# Designing a minibinder against a Fis family transcriptional regulator

The surface this minibinder covered, on a Fis family transcriptional regulator, centred on the exposed edge of a β-sheet. Beside that edge ran a helix bearing both charged and nonpolar side chains, and the target's two ends bordered the site.

Target sequence: MRKSDKKIENQIRDVLTEVCEDTLKGYEGFLWVTHTVKYSSFPQSLKIVCVFETDQDRANFLMGEDQFHVSTAIQKAFDKVGVQLKNVDKHISYDTKKNRE

Starting binder, 92 residues: MTLEELERLSPEDVEVTVYGDEDLNLSPEEAIRFLRFYYREEHGESSEDEELLRKARARRRLNFYIIPKGASEDDYFSVTITWPEGEEPESQ

The two are predicted to dock like this:
């Protein structure tokens, strides 16, 4: 792992920890956030997935204006650490925890 | 990498390395199992699984580096699960 890759990962962790605590944990059924990144193509390759406990919790979240609040929080948090995302919404998706037998 | 792609991983197809915390030294199988757990895939329980979950809970993060087989070491992906303070990852 390169030193520059570790810096990028620390920036993402700082952002998503803040957003998780300040914004996401307040939504009914929110469980965790996951990110994936290929450091050689950061920030374009960054994908963020917010995971909800049930399909109903996810649907309730998506019906309102809460997506805008999450997008704004993520954008603002990345701005604080000096990372610019051209279109933050392209980096974010919302999913439901799957129970596999 | 998407959640769906992650759910399809096999230990034979990837190399998994945990960086950023020396306390979580996982085999490829262990890392994939715990990542699938946080992404809704249930795994068999063992005493090692509970200890790894305890450490991940204390950090509120579980991080993996995945290298597809045949890829160069520069073509790895970082995958991280983060949950809010005071939440526990569920054991299955």
């Amino acid at each position: 792992m390169r030193k520059s890759d570790k810096k990028i990962e620390n920036q993402i962790r700082d952002v998503l920890t803040e957003v998780c605590e300040d914004t996401l944990k307040g939504y009914e059924g929110f469980l965790w956030v996951t990110h994936t990144v290929k450091y050689s193509s950061f920030p374009q390759s960054l994908k963020i997935v917010c995971v909800f406990e049930t399909d109903q919790d996810r649907a309730n979240f998506l019906m309102g204006e809460d997506q805008f609040h999450v997008s704004t929080a993520i954008q603002k948090a990345f701005d604080k650490v000096g990372v610019q995302l051209k279109n933050v919404d392209k980096h974010i998706s919302y999913d439901t925890k799957k129970n596999r037998e | 990498m998407t959640l769906e792609e992650l759910e399809r991983l096999s230990p034979e197809d990837v190399e998994v390395t945990v960086y950023g915390d020396e306390d979580l030294n996982l085999s490829p199988e262990e890392a994939i199992r715990f990542l699938r757990f946080y992404y809704r895939e249930e795994h068999g329980e063992s005493s090692e699984d509970e200890e790894l979950l305890r450490k991940a809970r204390a950090r509120r993060r579980l991080n993996f580096y995945i290298i597809p087989k045949g890829a160069s070491e520069d073509d790895y992906f970082s995958v991280t699960i983060t949950w809010p303070e005071g939440e526990e990852p569920e054991s299955q």

All structures and binding outcomes here were computed, not measured.

The binder's third strand paired with the sheet edge through backbone hydrogen bonds, joining binder S78, T80 and T82 to target V37, H35 and V33. Its second helix lay against target W32 and T34. Each mutant added swaps to the template, meaning the best binder so far.

## Y65R + T80S

Binder Y65, in the second strand, rested against target M1 and Y39, while binder T80 touched target H35 and hydrogen-bonded to target E9. The mutant was predicted to roughly match the template, which was kept. R65 only grazed target M1, and S80 retained just the backbone pairing, so the lost side-chain contacts seemed dispensable here.

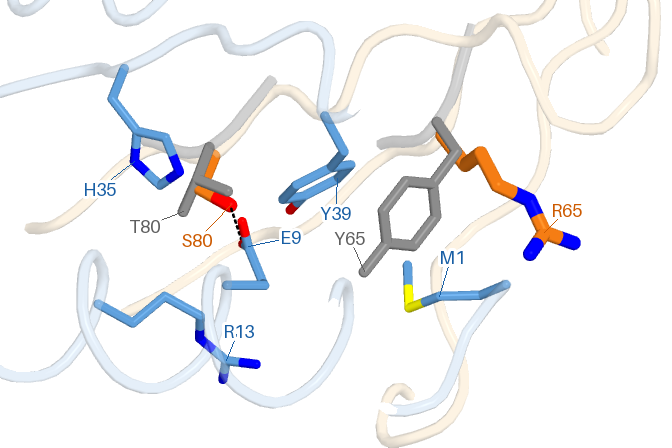
T80S and Y65R near target M1, E9, R13, H35 and Y39, with old side chains gray, new ones orange and target residues blue. Here and below, any dashes link polar atoms that lie close in one sampled model; the text goes by what most predictions agree on, which may be fewer bonds.

## R40E + T80N

Binder R40, in the loop after the second helix, shared a backbone hydrogen bond with target R100, and binder T80 met target E9 and H35. The modelled grip loosened. No reliable bound structure emerged, so neither swap could be singled out.

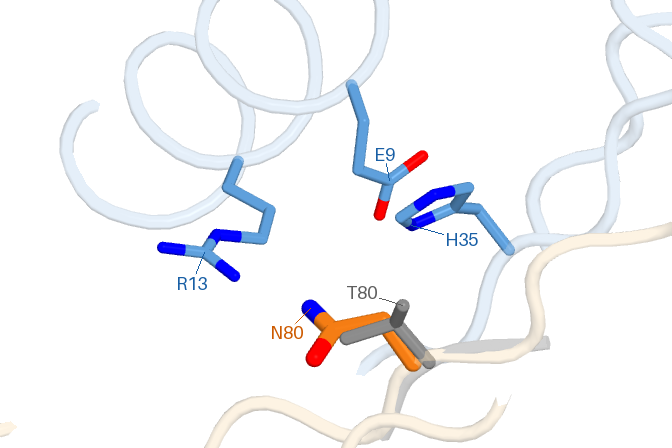
T80N beside target E9, R13 and H35.

## M1Y + Y39F

The binder's own M1 touched target T36, and its Y39, in the second helix, hydrogen-bonded to target T34. Affinity was estimated to be close to the template's, and the swaps were not retained. Neither new residue held a steady contact, suggesting that the old ones had contributed little.

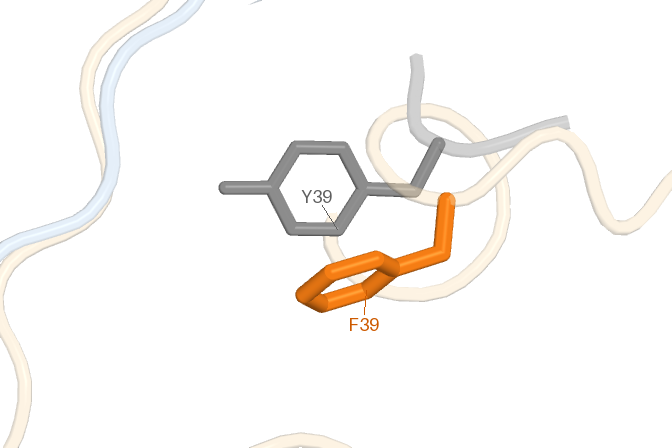
Y39F, with the old binder laid onto the new pose and no target residue near enough to draw.

## F37Y + Y39L + T80E

In the binder's second helix, F37 had no lasting partner and Y39 bonded to target T34. Binder T80 again met target E9 and H35. This set was predicted to outperform the template and replaced it.

E80 kept the strand pairing and formed a salt bridge with target R13, whereas Y37 only brushed the target and L39 made no steady contact. Glutamate is longer than threonine and complements arginine's positive charge, making it a plausible, though not isolated, source of the gain.

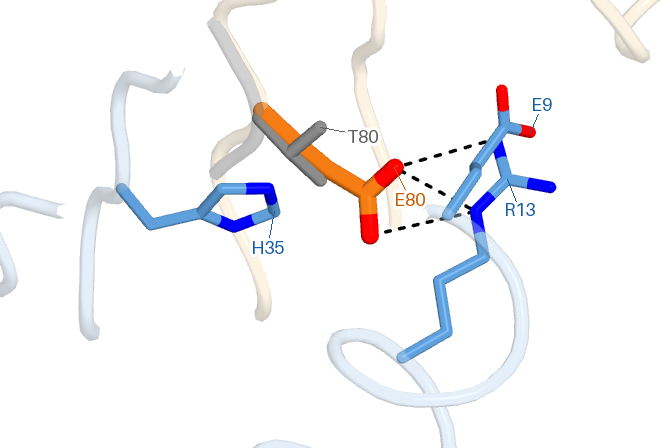
T80E with target E9, R13 and H35.

## L3E + S78D

Binder L3, in the first helix, leaned on target T36 and K47. Binder S78 paired with target V37 and hydrogen-bonded to target Y39. The predicted grip loosened sharply, leaving no trustworthy pose. Aspartate at 78 may have been repelled by nearby target E9, although losing the leucine could also have mattered.

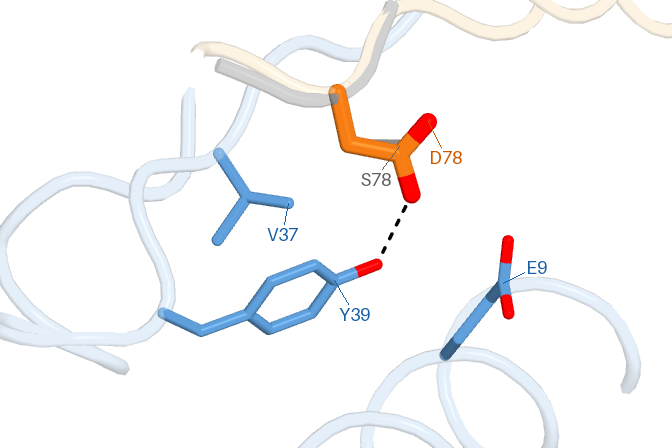
S78D among target E9, V37 and Y39.

## R40T + N63R + F77M

Binder R40 grazed target D95 and K98, second-strand N63 grazed target R13, and third-strand F77 lay against target K38. Estimated affinity fell below the template's.

The binder shifted, and its L3 left target T36. T40 met target K98, and M77 still reached target K38. R63 bridged to target E9 but sat near positive target R13, which may have offset that attraction.

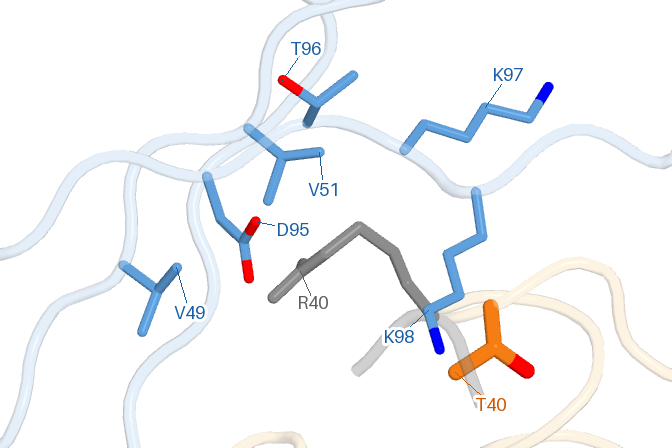
R40T with target V49, V51 and D95 through K98.

## E4D + E85D

Binder E4, in the first helix, had no stable contact, while loop residue E85 made backbone hydrogen bonds with target E21 and K25. The pair was predicted to underperform the template. Both swaps shortened a side chain while preserving its charge, and without a dependable pose the loss went unexplained.

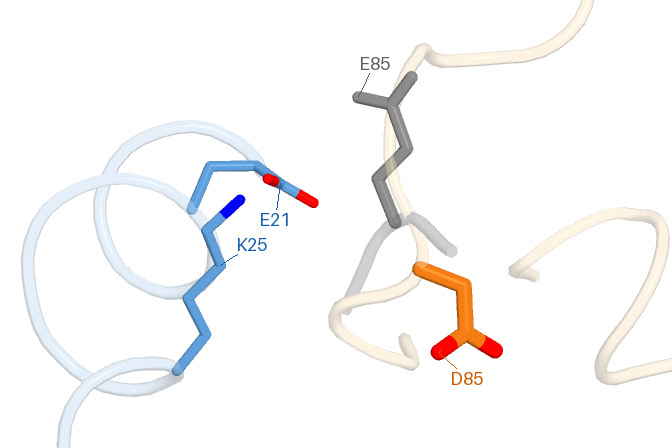
E85D beside target E21 and K25.

## Y19P + H43L + Y65N

In the binder's loops, Y19 touched target M1, K6 and E9, and H43 touched target N99. Binder Y65 met target M1, E9 and Y39. The computed grip weakened, and the binder could not be placed reliably. Removing both rings may have stripped packing from the target's N-terminal region, and proline may have distorted the loop.

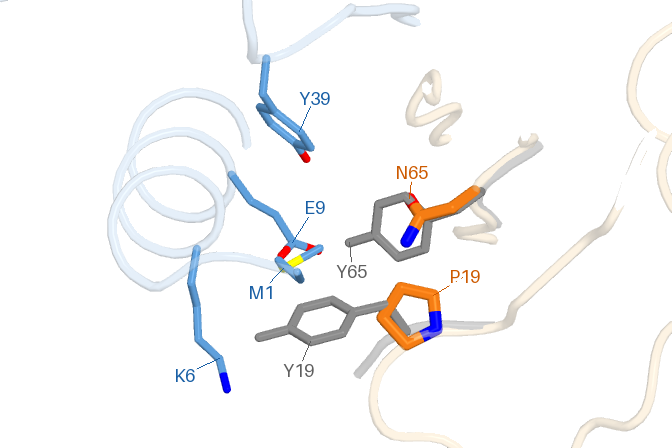
Y65N and Y19P near target M1, K6, E9 and Y39.

## L3H + D75G + E85R

Binder L3 rested on target T36 and K47, loop residue D75 formed a salt bridge with target K38, and binder E85 bonded to target E21 and K25. Affinity was estimated to be far below the template's. No convincing pose remained, but glycine could not have kept the salt bridge, which was one possible cost.

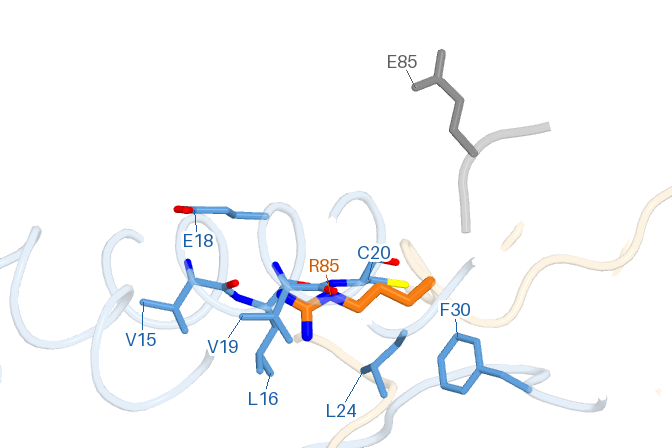
E85R, with the mutant laid onto the earlier design's pose, near target residues including L16, E18, C20, L24 and F30.

## L39Y + E80T

These swaps restored starting residues where binder L39 lacked a steady contact and binder E80 bridged to target R13. The mutant was predicted to fall short of the template. Y39 now touched target W32, and T80 returned to target E9, giving up the bridge. This supported a role for glutamate, though positions 39 and 80 had again changed together.

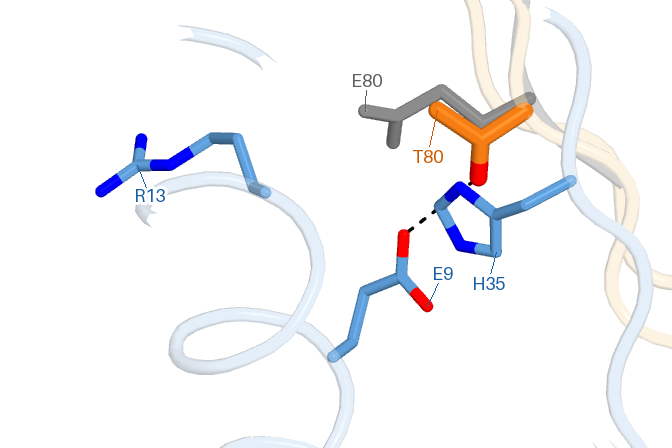
E80T with target E9, R13 and H35.

## E41N + R61I

Binder loop residue E41 made a backbone hydrogen bond with target R100, and second-strand R61 lay against target R13 despite their shared charge. The modelled hold slackened. I61 still touched target R13, while N41 merely skimmed target K98 and N99. Any relief from repulsion was apparently outweighed, perhaps by lost loop contacts.

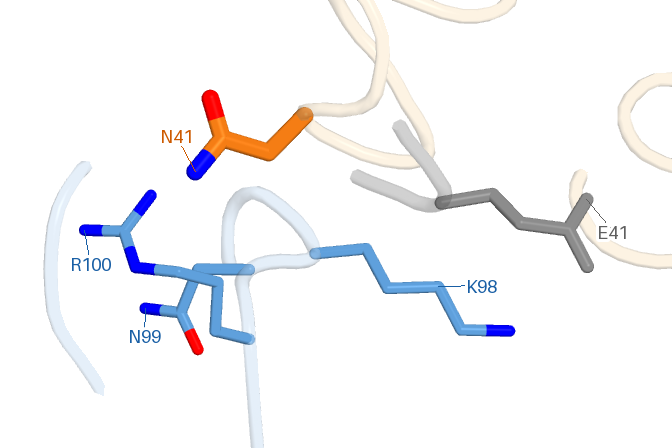
E41N near target K98, N99 and R100, with the old binder laid onto the new pose.

## R40G + F77W

Binder R40 lightly touched target D95 and K98, and binder F77 rested on target K38. Estimated affinity rose, and this mutant became the template.

W77 spread across target V37, K38 and S45, while G40 made only glancing contacts. The larger ring probably buried more surface, and glycine may have let the loop settle more comfortably.

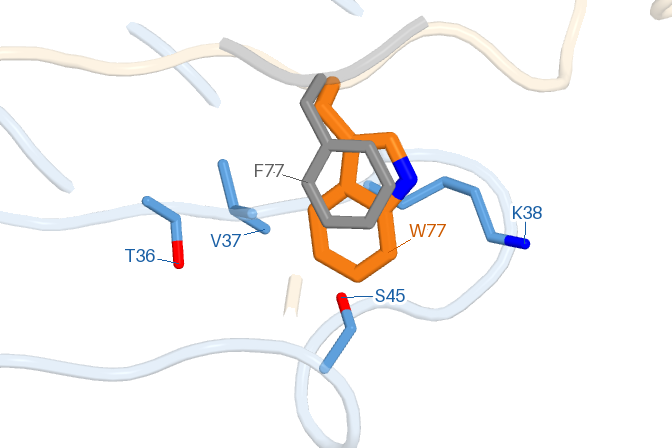
F77W with target T36, V37, K38 and S45.

## S78A + T82I

Both binder residues belonged to the paired strand, where S78 also hydrogen-bonded to target Y39 and T82 touched target C20. The pair was predicted to outperform the template by a wide margin and was carried forward.

Backbone pairing survived. I82 reached target L16 as well as C20, and A78 stayed against target Y39 without the hydrogen bond. Burying a hydroxyl costs its bonds to water, so nonpolar side chains probably suited these sites better.

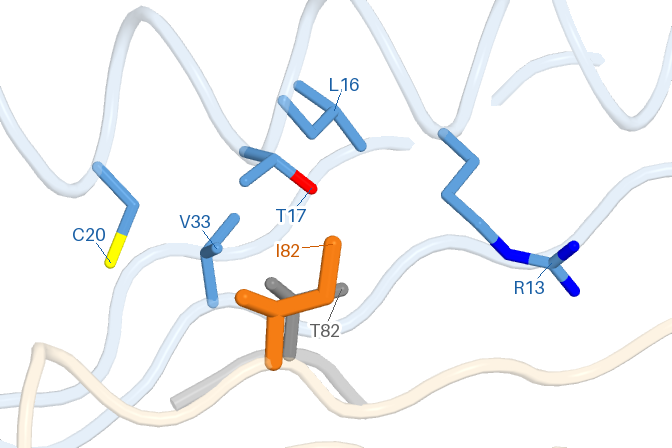
T82I among target R13, L16, T17, C20 and V33.

## E30Q + E41R

Binder E30, in the second helix, had no steady partner, and binder E41 skimmed target K47 and K98. The predicted grip tightened, making this the new template. Q30 remained out of contact, but R41 formed a salt bridge with target D95, which made it the likelier contributor.

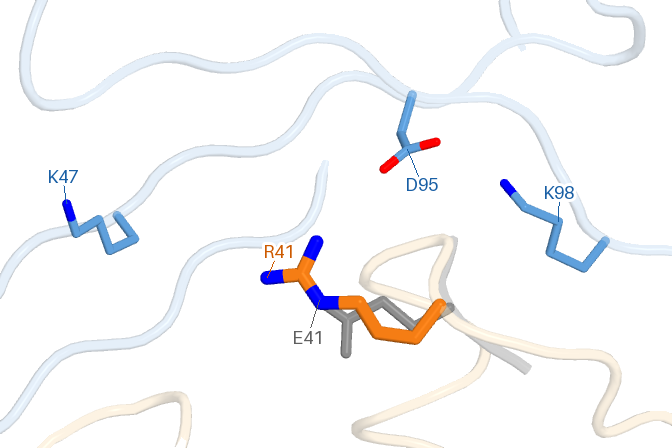
E41R with target K47, D95 and K98.

## Y19W + R61I + D74G

Binder Y19 touched target M1, binder R61 lay against target R13, and loop residue D74 grazed target R2 and S40. Estimated affinity dropped far below the template's.

Yet W19 added target K6, I61 stayed on target R13, and G74 hydrogen-bonded to target S40. These contacts did not explain the drop, although R61I had also appeared in an earlier setback.

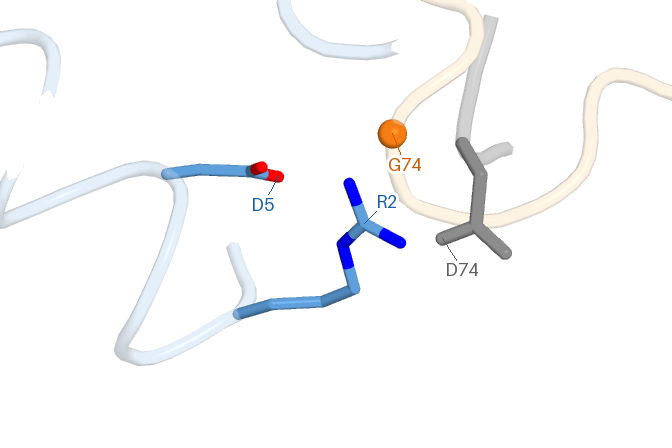
D74G near target R2 and D5.

## H43L + A78S + E80S

Binder H43 rested on target N99 and R100, A78 on target Y39, and E80 on target R13 and H35. This set was predicted to underperform the template badly.

L43 only brushed target K98, S78 bonded to target E9, and S80 kept just its backbone pairing. Losing the salt bridge and returning a hydroxyl to position 78 could both have hurt.

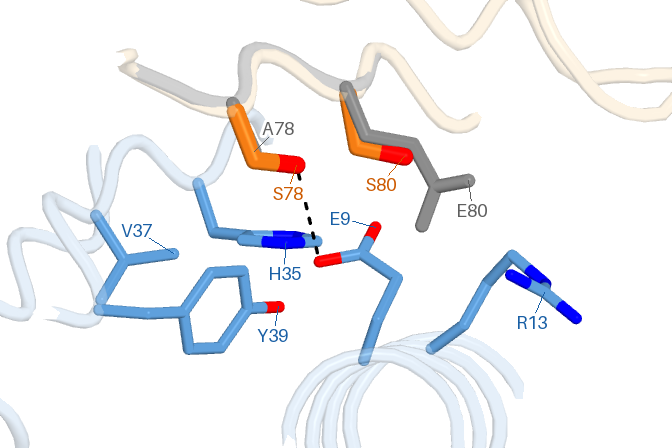
A78S and E80S with target E9, R13, H35, V37 and Y39.

## G40R + W77Y

Binder G40 made a backbone hydrogen bond with target K98, and binder W77 covered target V37 and K38. The modelled grip loosened.

R40 bridged to target D95 but pressed against positive target K98, and binder Y37 lost its packing on target W32 and K97. Y77 kept tryptophan's partners with a smaller ring. Either a disturbed loop or reduced burial could have been responsible.

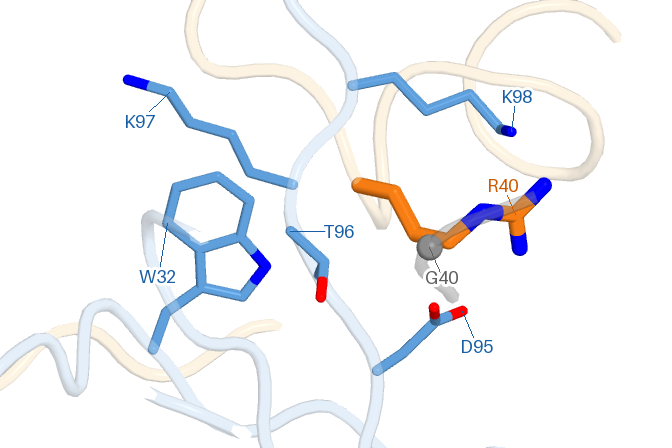
G40R near target W32 and D95 through K98.

## The final design

The best design came from the E30Q + E41R mutant and was predicted to bind far better than the start. Altogether it carried E30Q + F37Y + Y39L + R40G + E41R + F77W + S78A + T80E + T82I.

Final sequence: MTLEELERLSPEDVEVTVYGDEDLNLSPEQAIRFLRYYLGREHGESSEDEELLRKARARRRLNFYIIPKGASEDDYWAVEIIWPEGEEPESQ

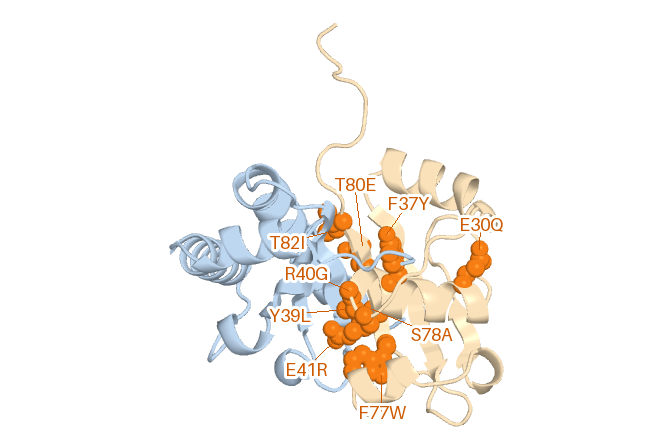
The whole final complex, with the target pale blue, the binder pale orange and side chains that differ from the start as orange spheres.

## What the target wanted

The predictions favored a binder strand paired with the target's sheet edge from V33 to V37. Along that binder strand, they preferred a large aromatic at 77, a small nonpolar residue at 78, glutamate at 80 facing target R13, and a branched hydrophobe at 82 against target L16, T17 and C20.

Around this core, the favored binder laid aromatic Y37 and Y38 on target W32, and nonpolar L39 on target T34, T36 and V49. It followed these with glycine at 40 and arginine at 41, opposite target D95, and kept acidic D75 opposite target K38.

The predictions disfavored sets that put aspartate or serine in place of the template's residue at binder position 78, removed E80, or replaced binder L3, Y19, H43, R61 or E85. Because swaps always came in groups, each of these single-position preferences remained an inference.